Biochemist: Which surface of DNA gyrase does this 94-residue minibinder cover?

The target, possibly a single domain of the protein, is: MNGITKQTRRQSYDGIRTRSGERCKLILETLGNRSMTVEEITDELVAAGHLKYYDRNFVAPRLTELKGAGVLEVVGKKPSKRTGKNTAVWAAVRR

The starting binder is: SLDFLFEKFSPEQKRLYREAERAIKKGDDKGEIRAFRKLAKLASPKFRKIAEKEIRDYEKSLASKGEKEISGEDLLFDMWLLIQKSAHNEKLNQ

Structural biologist: A largely helical patch, spanning target R19 to N33, E65 to V71, and A92 to R94. The binder's fifth helix lays F77, W80, Q84 and H88 against it, with L2 and F4 joining from the N-terminal end. Binder E54 and D78 form salt bridges to target R19, as K85 does to target E65. Every structure and binding change here is computed, not measured.

Biochemist: What happens in the first trial, F4W/F77S/Q84Y?

Structural biologist: It underperforms the start in silico. Binder F77 lies against target G21, C24, K25 and L28, whereas the small serine reaches only G21 and E22, hydrogen-bonding to the latter. Binder W4 trades target G32 and N33 for R94, Y84 stays on target V71, and the binder shifts. Lost nonpolar contact may be the cost, but the replacements cannot be separated.

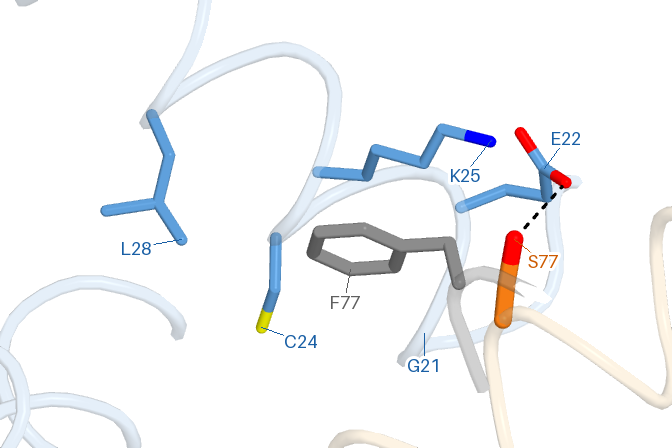
F77S beside target G21, E22, C24, K25 and L28, with the old side chain gray, the new one orange and target residues blue. In every panel, a dashed line is a polar contact in that particular model; the discussion ignores those that don't recur across predictions.

Biochemist: What about D78F?

Structural biologist: Computed binding goes down. This fifth-helix aspartate pairs with target R19, while phenylalanine only grazes target T18 in a shifted pose. The ring apparently offers too little to make up for the salt bridge.

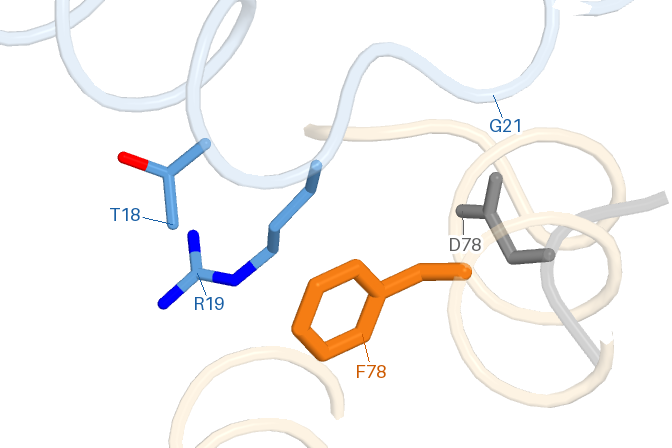
D78F with target T18, R19 and G21.

Biochemist: And F77D?

Structural biologist: It is predicted to weaken binding greatly. No reliable bound arrangement emerges, so the new contacts are unknown. A charged carboxylate is probably a poor substitute for a ring covering target C24 and L28.

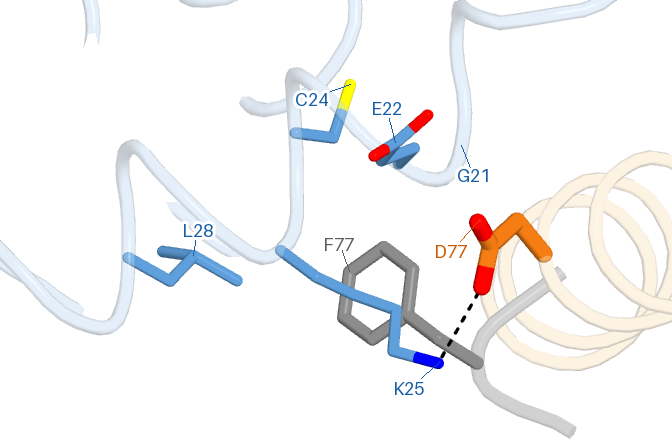
F77D near target G21, C24, K25 and L28.

Biochemist: How does E54I, in the fourth helix, fare?

Structural biologist: Computed binding is essentially unchanged, so the start remains the running best. The pose moves, and isoleucine finds no lasting contact in place of the salt bridge to target R19. That bridge seems dispensable.

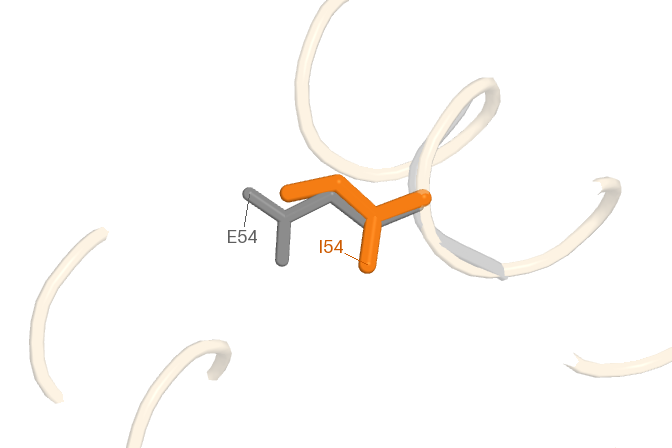
E54I, with the old binder overlaid on the new pose and no target residue near enough to draw.

Biochemist: What does L5I/F77Q/D78Q do?

Structural biologist: The predicted effect is strongly negative, and the binder cannot be placed with confidence. Binder L5 only brushes target L28, but the other replacements remove both the F77 ring and the D78 charge facing target R19. That fits the single replacements at those positions, without showing each one's share.

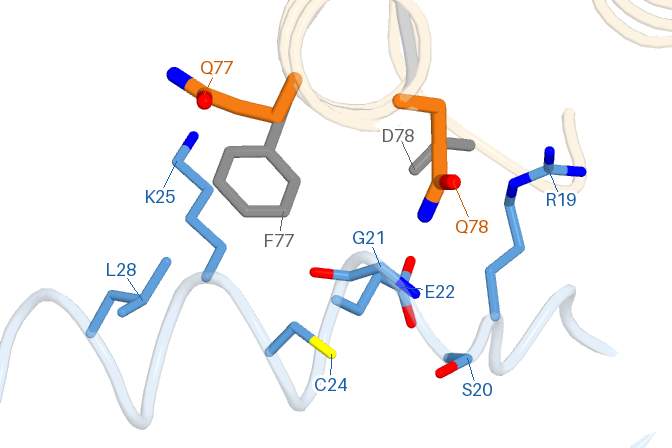
F77Q/D78Q overlaid on the earlier pose, near target R19, G21, C24, K25 and L28.

Biochemist: And K8I/L75A/I83V?

Structural biologist: It outperforms the start in silico and becomes the running best. In the first helix, K8 only skims the target, whereas I8 rests on target V71 and V93, nonpolar partners suited to isoleucine. Binder positions 75 and 83 make no stable contact before or after. The pose also shifts: binder D74 pairs with target K25, L81 meets target C24, and Q84 leaves target V71 to hydrogen-bond with the backbone of target A69. K8I is a plausible contributor, though it is not tested alone.

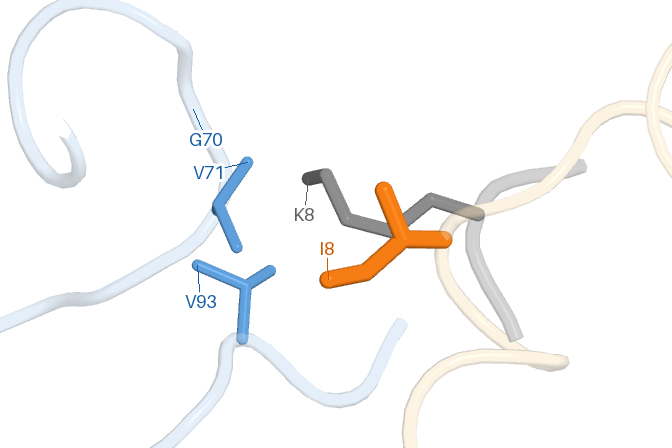
K8I with target G70, V71 and V93, the old binder overlaid on the new pose.

Biochemist: What comes of adding I50R?

Structural biologist: Computed binding goes up, and the replacement is carried forward. In the fourth helix, I50 touches target I16, yet arginine has no persistent partner. The contacts do not explain this gain.

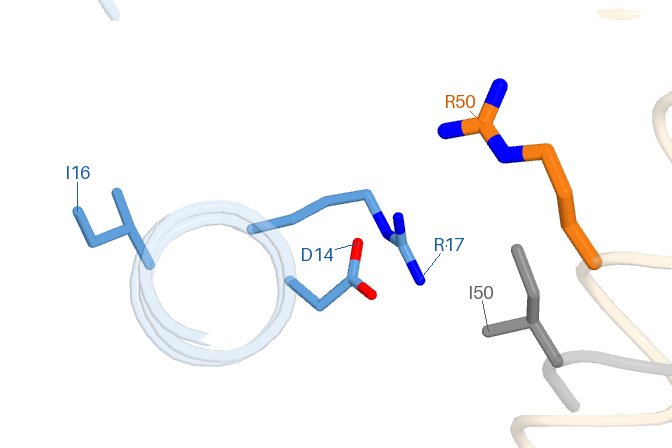
I50R with target D14, I16 and R17.

Biochemist: How about R50V/W80L/K85V?

Structural biologist: It is a far poorer predicted binder. Binder position 80 loses target V71, and position 85 keeps target A69 but gives up its salt bridge to E65. Position 50 still has no regular partner, and binder D74 loses its bridge to target K25. The shorter side chains on the fifth helix may lack the necessary reach or charge, though removing R50 could also count.

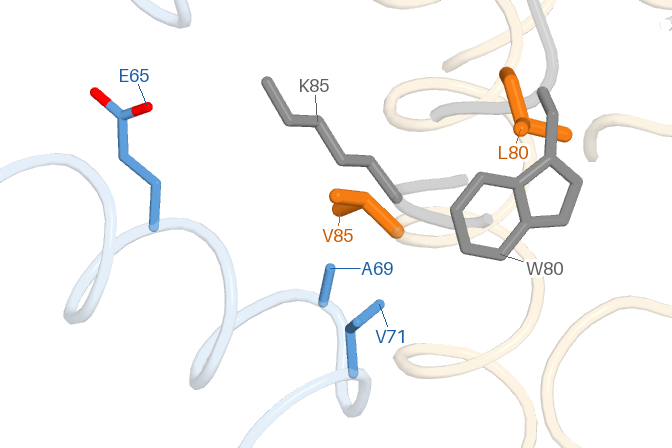
W80L/K85V with target E65, A69 and V71.

Biochemist: And N89Q?

Structural biologist: The predicted effect is neutral, and it is not kept. Neither amide holds a contact with the target from this fifth-helix position, so the extra length presumably matters little.

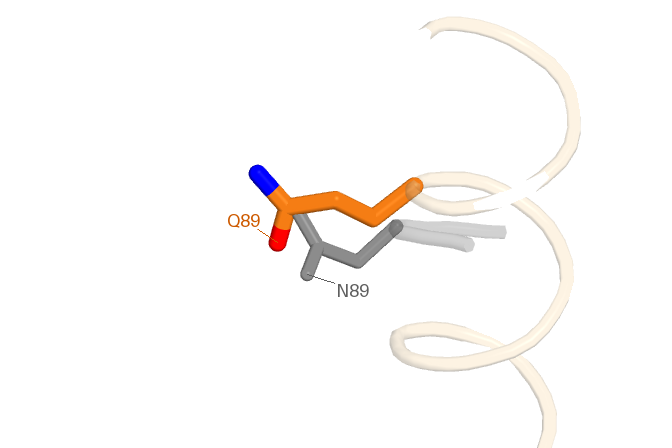
N89Q, with no target residue close enough to show.

Biochemist: What is the outcome for F4N/K85L/H88L?

Structural biologist: It underperforms badly in silico, with no dependable pose. In the running best, F4 sits against target L28, G32, N33 and A92, K85 pairs with target E65, and H88 covers target A69 and G70. Removing both rings and the charge may loosen several parts of the interface at once.

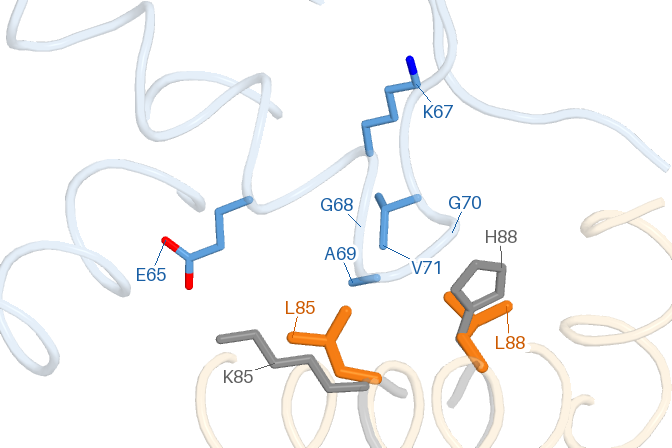
K85L/H88L overlaid on the earlier pose, near target E65, A69 and G70.

Biochemist: What about I8E/D74N/F77H?

Structural biologist: Computed binding goes down sharply, and the binder's placement is again uncertain. The replacements put a charge where I8 meets target V71, neutralize the partner of target K25, and make the ring at binder position 77 smaller and more polar. Any of these could contribute.

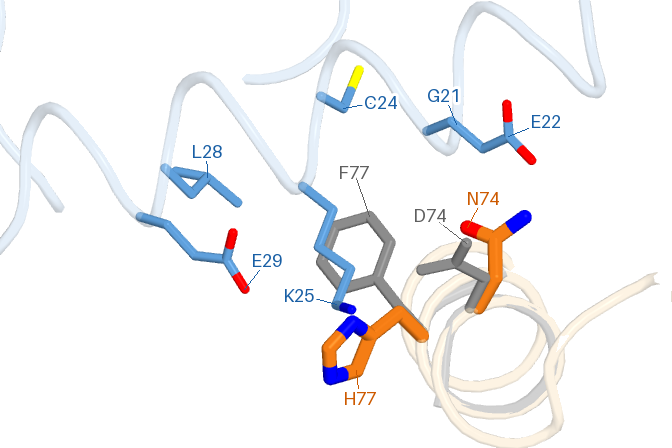
D74N/F77H overlaid on the earlier pose, near target E22, C24, K25 and L28.

Biochemist: How does E7P fare?

Structural biologist: It is predicted to strengthen binding and joins the running best. Binder E7, bridged to target R94 at the start, by now only brushes R94 and R95. Proline also just grazes R94, but neighbouring binder I8 regains contact with target V93. Proline restricts the backbone and may settle the first helix favorably, though that is an inference.

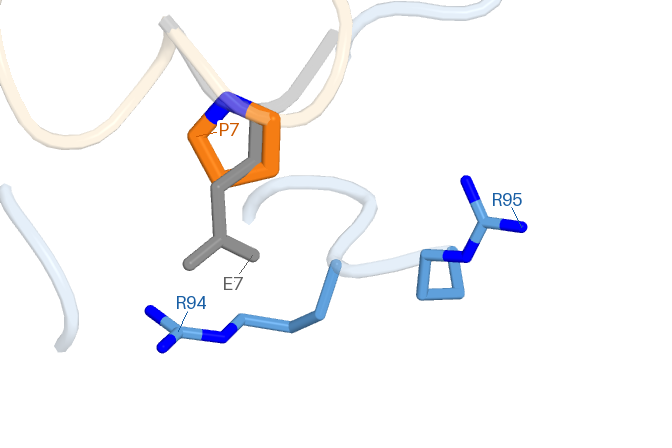
E7P with target R94 and R95.

Biochemist: And W80V?

Structural biologist: The predicted effect is negative and large. Tryptophan reaches target V71, while valine makes no sustained contact. Binder L2 also loses target K25 and L28, and F4 loses target N33. The bulky ring therefore seems to support the interface beyond its own contact.

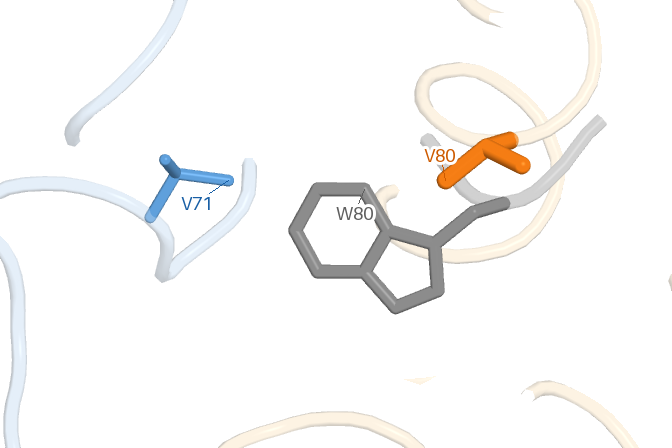
W80V with target V71.

Biochemist: What does I70L do?

Structural biologist: It performs about equally in silico, so I70 stays. Either side chain leans on target R19 from this binder loop, suggesting that the exact branching is unimportant.

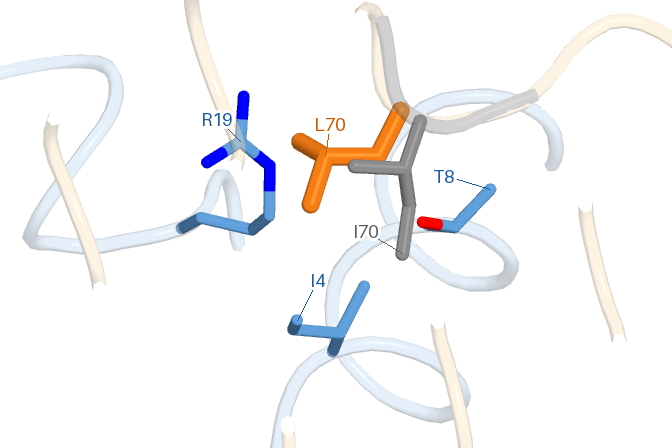
I70L with target I4, T8 and R19, the old binder overlaid on the new pose.

Biochemist: How about F4Y/I8F/K85Y?

Structural biologist: This is a much poorer predicted binder, without a trustworthy pose to inspect. Binder position 4 gains a hydroxyl, position 8 grows where isoleucine fits target V71 and V93, and position 85 loses the charge that pairs with target E65. Crowding and the missing salt bridge are both possible causes.

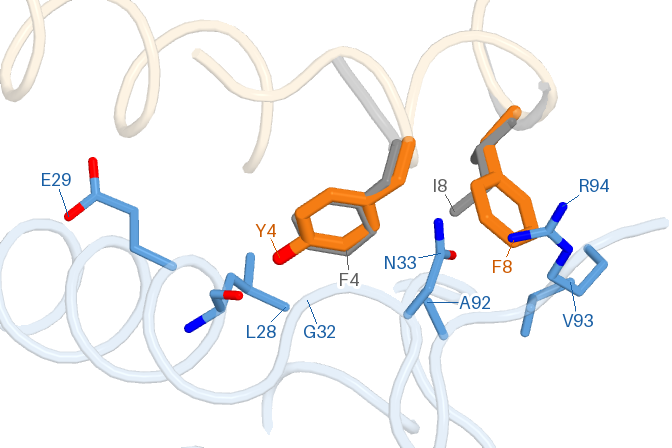
F4Y/I8F overlaid on the earlier pose, near target L28, G32, N33, A92 and V93.

Biochemist: And E54Q/D74W/H88L?

Structural biologist: It is predicted to weaken binding substantially. Binder Q54 lets go of target R19, W74 lies against target E22 and K25 without the former salt bridge, and L88 keeps target A69 but loses G70. As the pose shifts, binder L81 parts from target C24 and L66, and F77 from target G21. Since E54I is tolerated earlier, suspicion falls more on the other replacements, but neither is isolated.

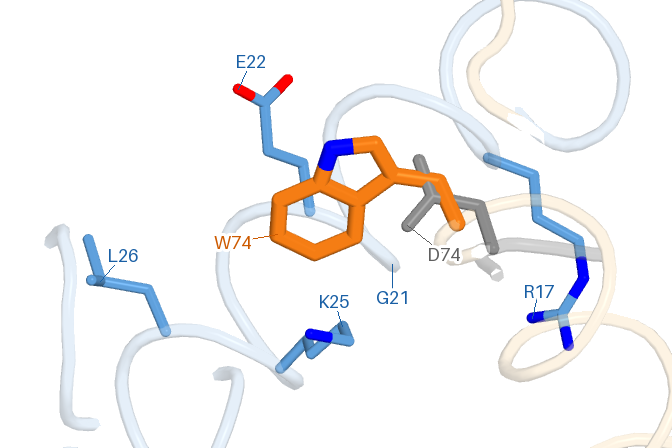
D74W with target R17, G21, E22, K25 and L26.

Biochemist: Which design comes out best overall?

Structural biologist: The one carrying E7P/K8I/I50R/L75A/I83V, a far better predicted binder than the start, with a confidently modelled interface.

Its sequence is: SLDFLFPIFSPEQKRLYREAERAIKKGDDKGEIRAFRKLAKLASPKFRKRAEKEIRDYEKSLASKGEKEISGEDALFDMWLLVQKSAHNEKLNQ

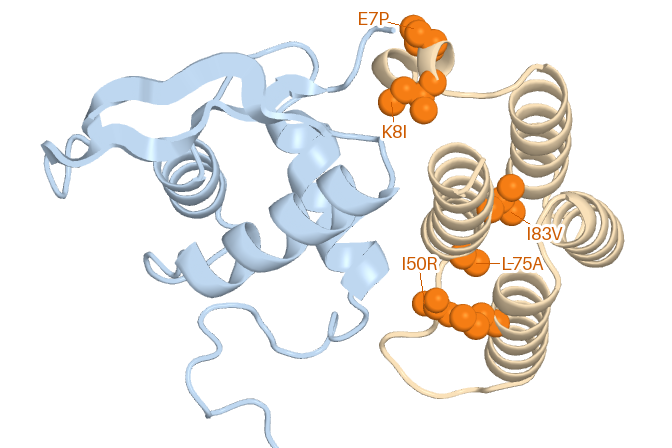
The whole final complex, with the target pale blue, the binder pale orange and side chains that differ from the start as orange spheres.

Biochemist: So what does this target want from a binder?

Structural biologist: The predictions favor a nonpolar centre flanked by matched charges. The clearest evidence is on the binder's fifth helix: aromatic F77 over target C24 and L28, bulky W80 on target V71, and acidic D78 beside target R19.

Combined replacements suggest, less firmly, keeping the F4 ring near target L28 and A92, aliphatic I8 on target V71 and V93, acidic D74 at target K25, basic K85 at target E65, and H88 over target A69 and G70. Binder P7 and R50 are favored despite little direct contact, while positions 54, 70 and 89 tolerate the single replacements tried.

The predictions argue against small or polar side chains at binder position 77, shrinking W80, and giving up the charge at 78, or probably at 74 and 85. Extra bulk is no shortcut either, since every trial that introduces a new aromatic side chain underperforms in silico.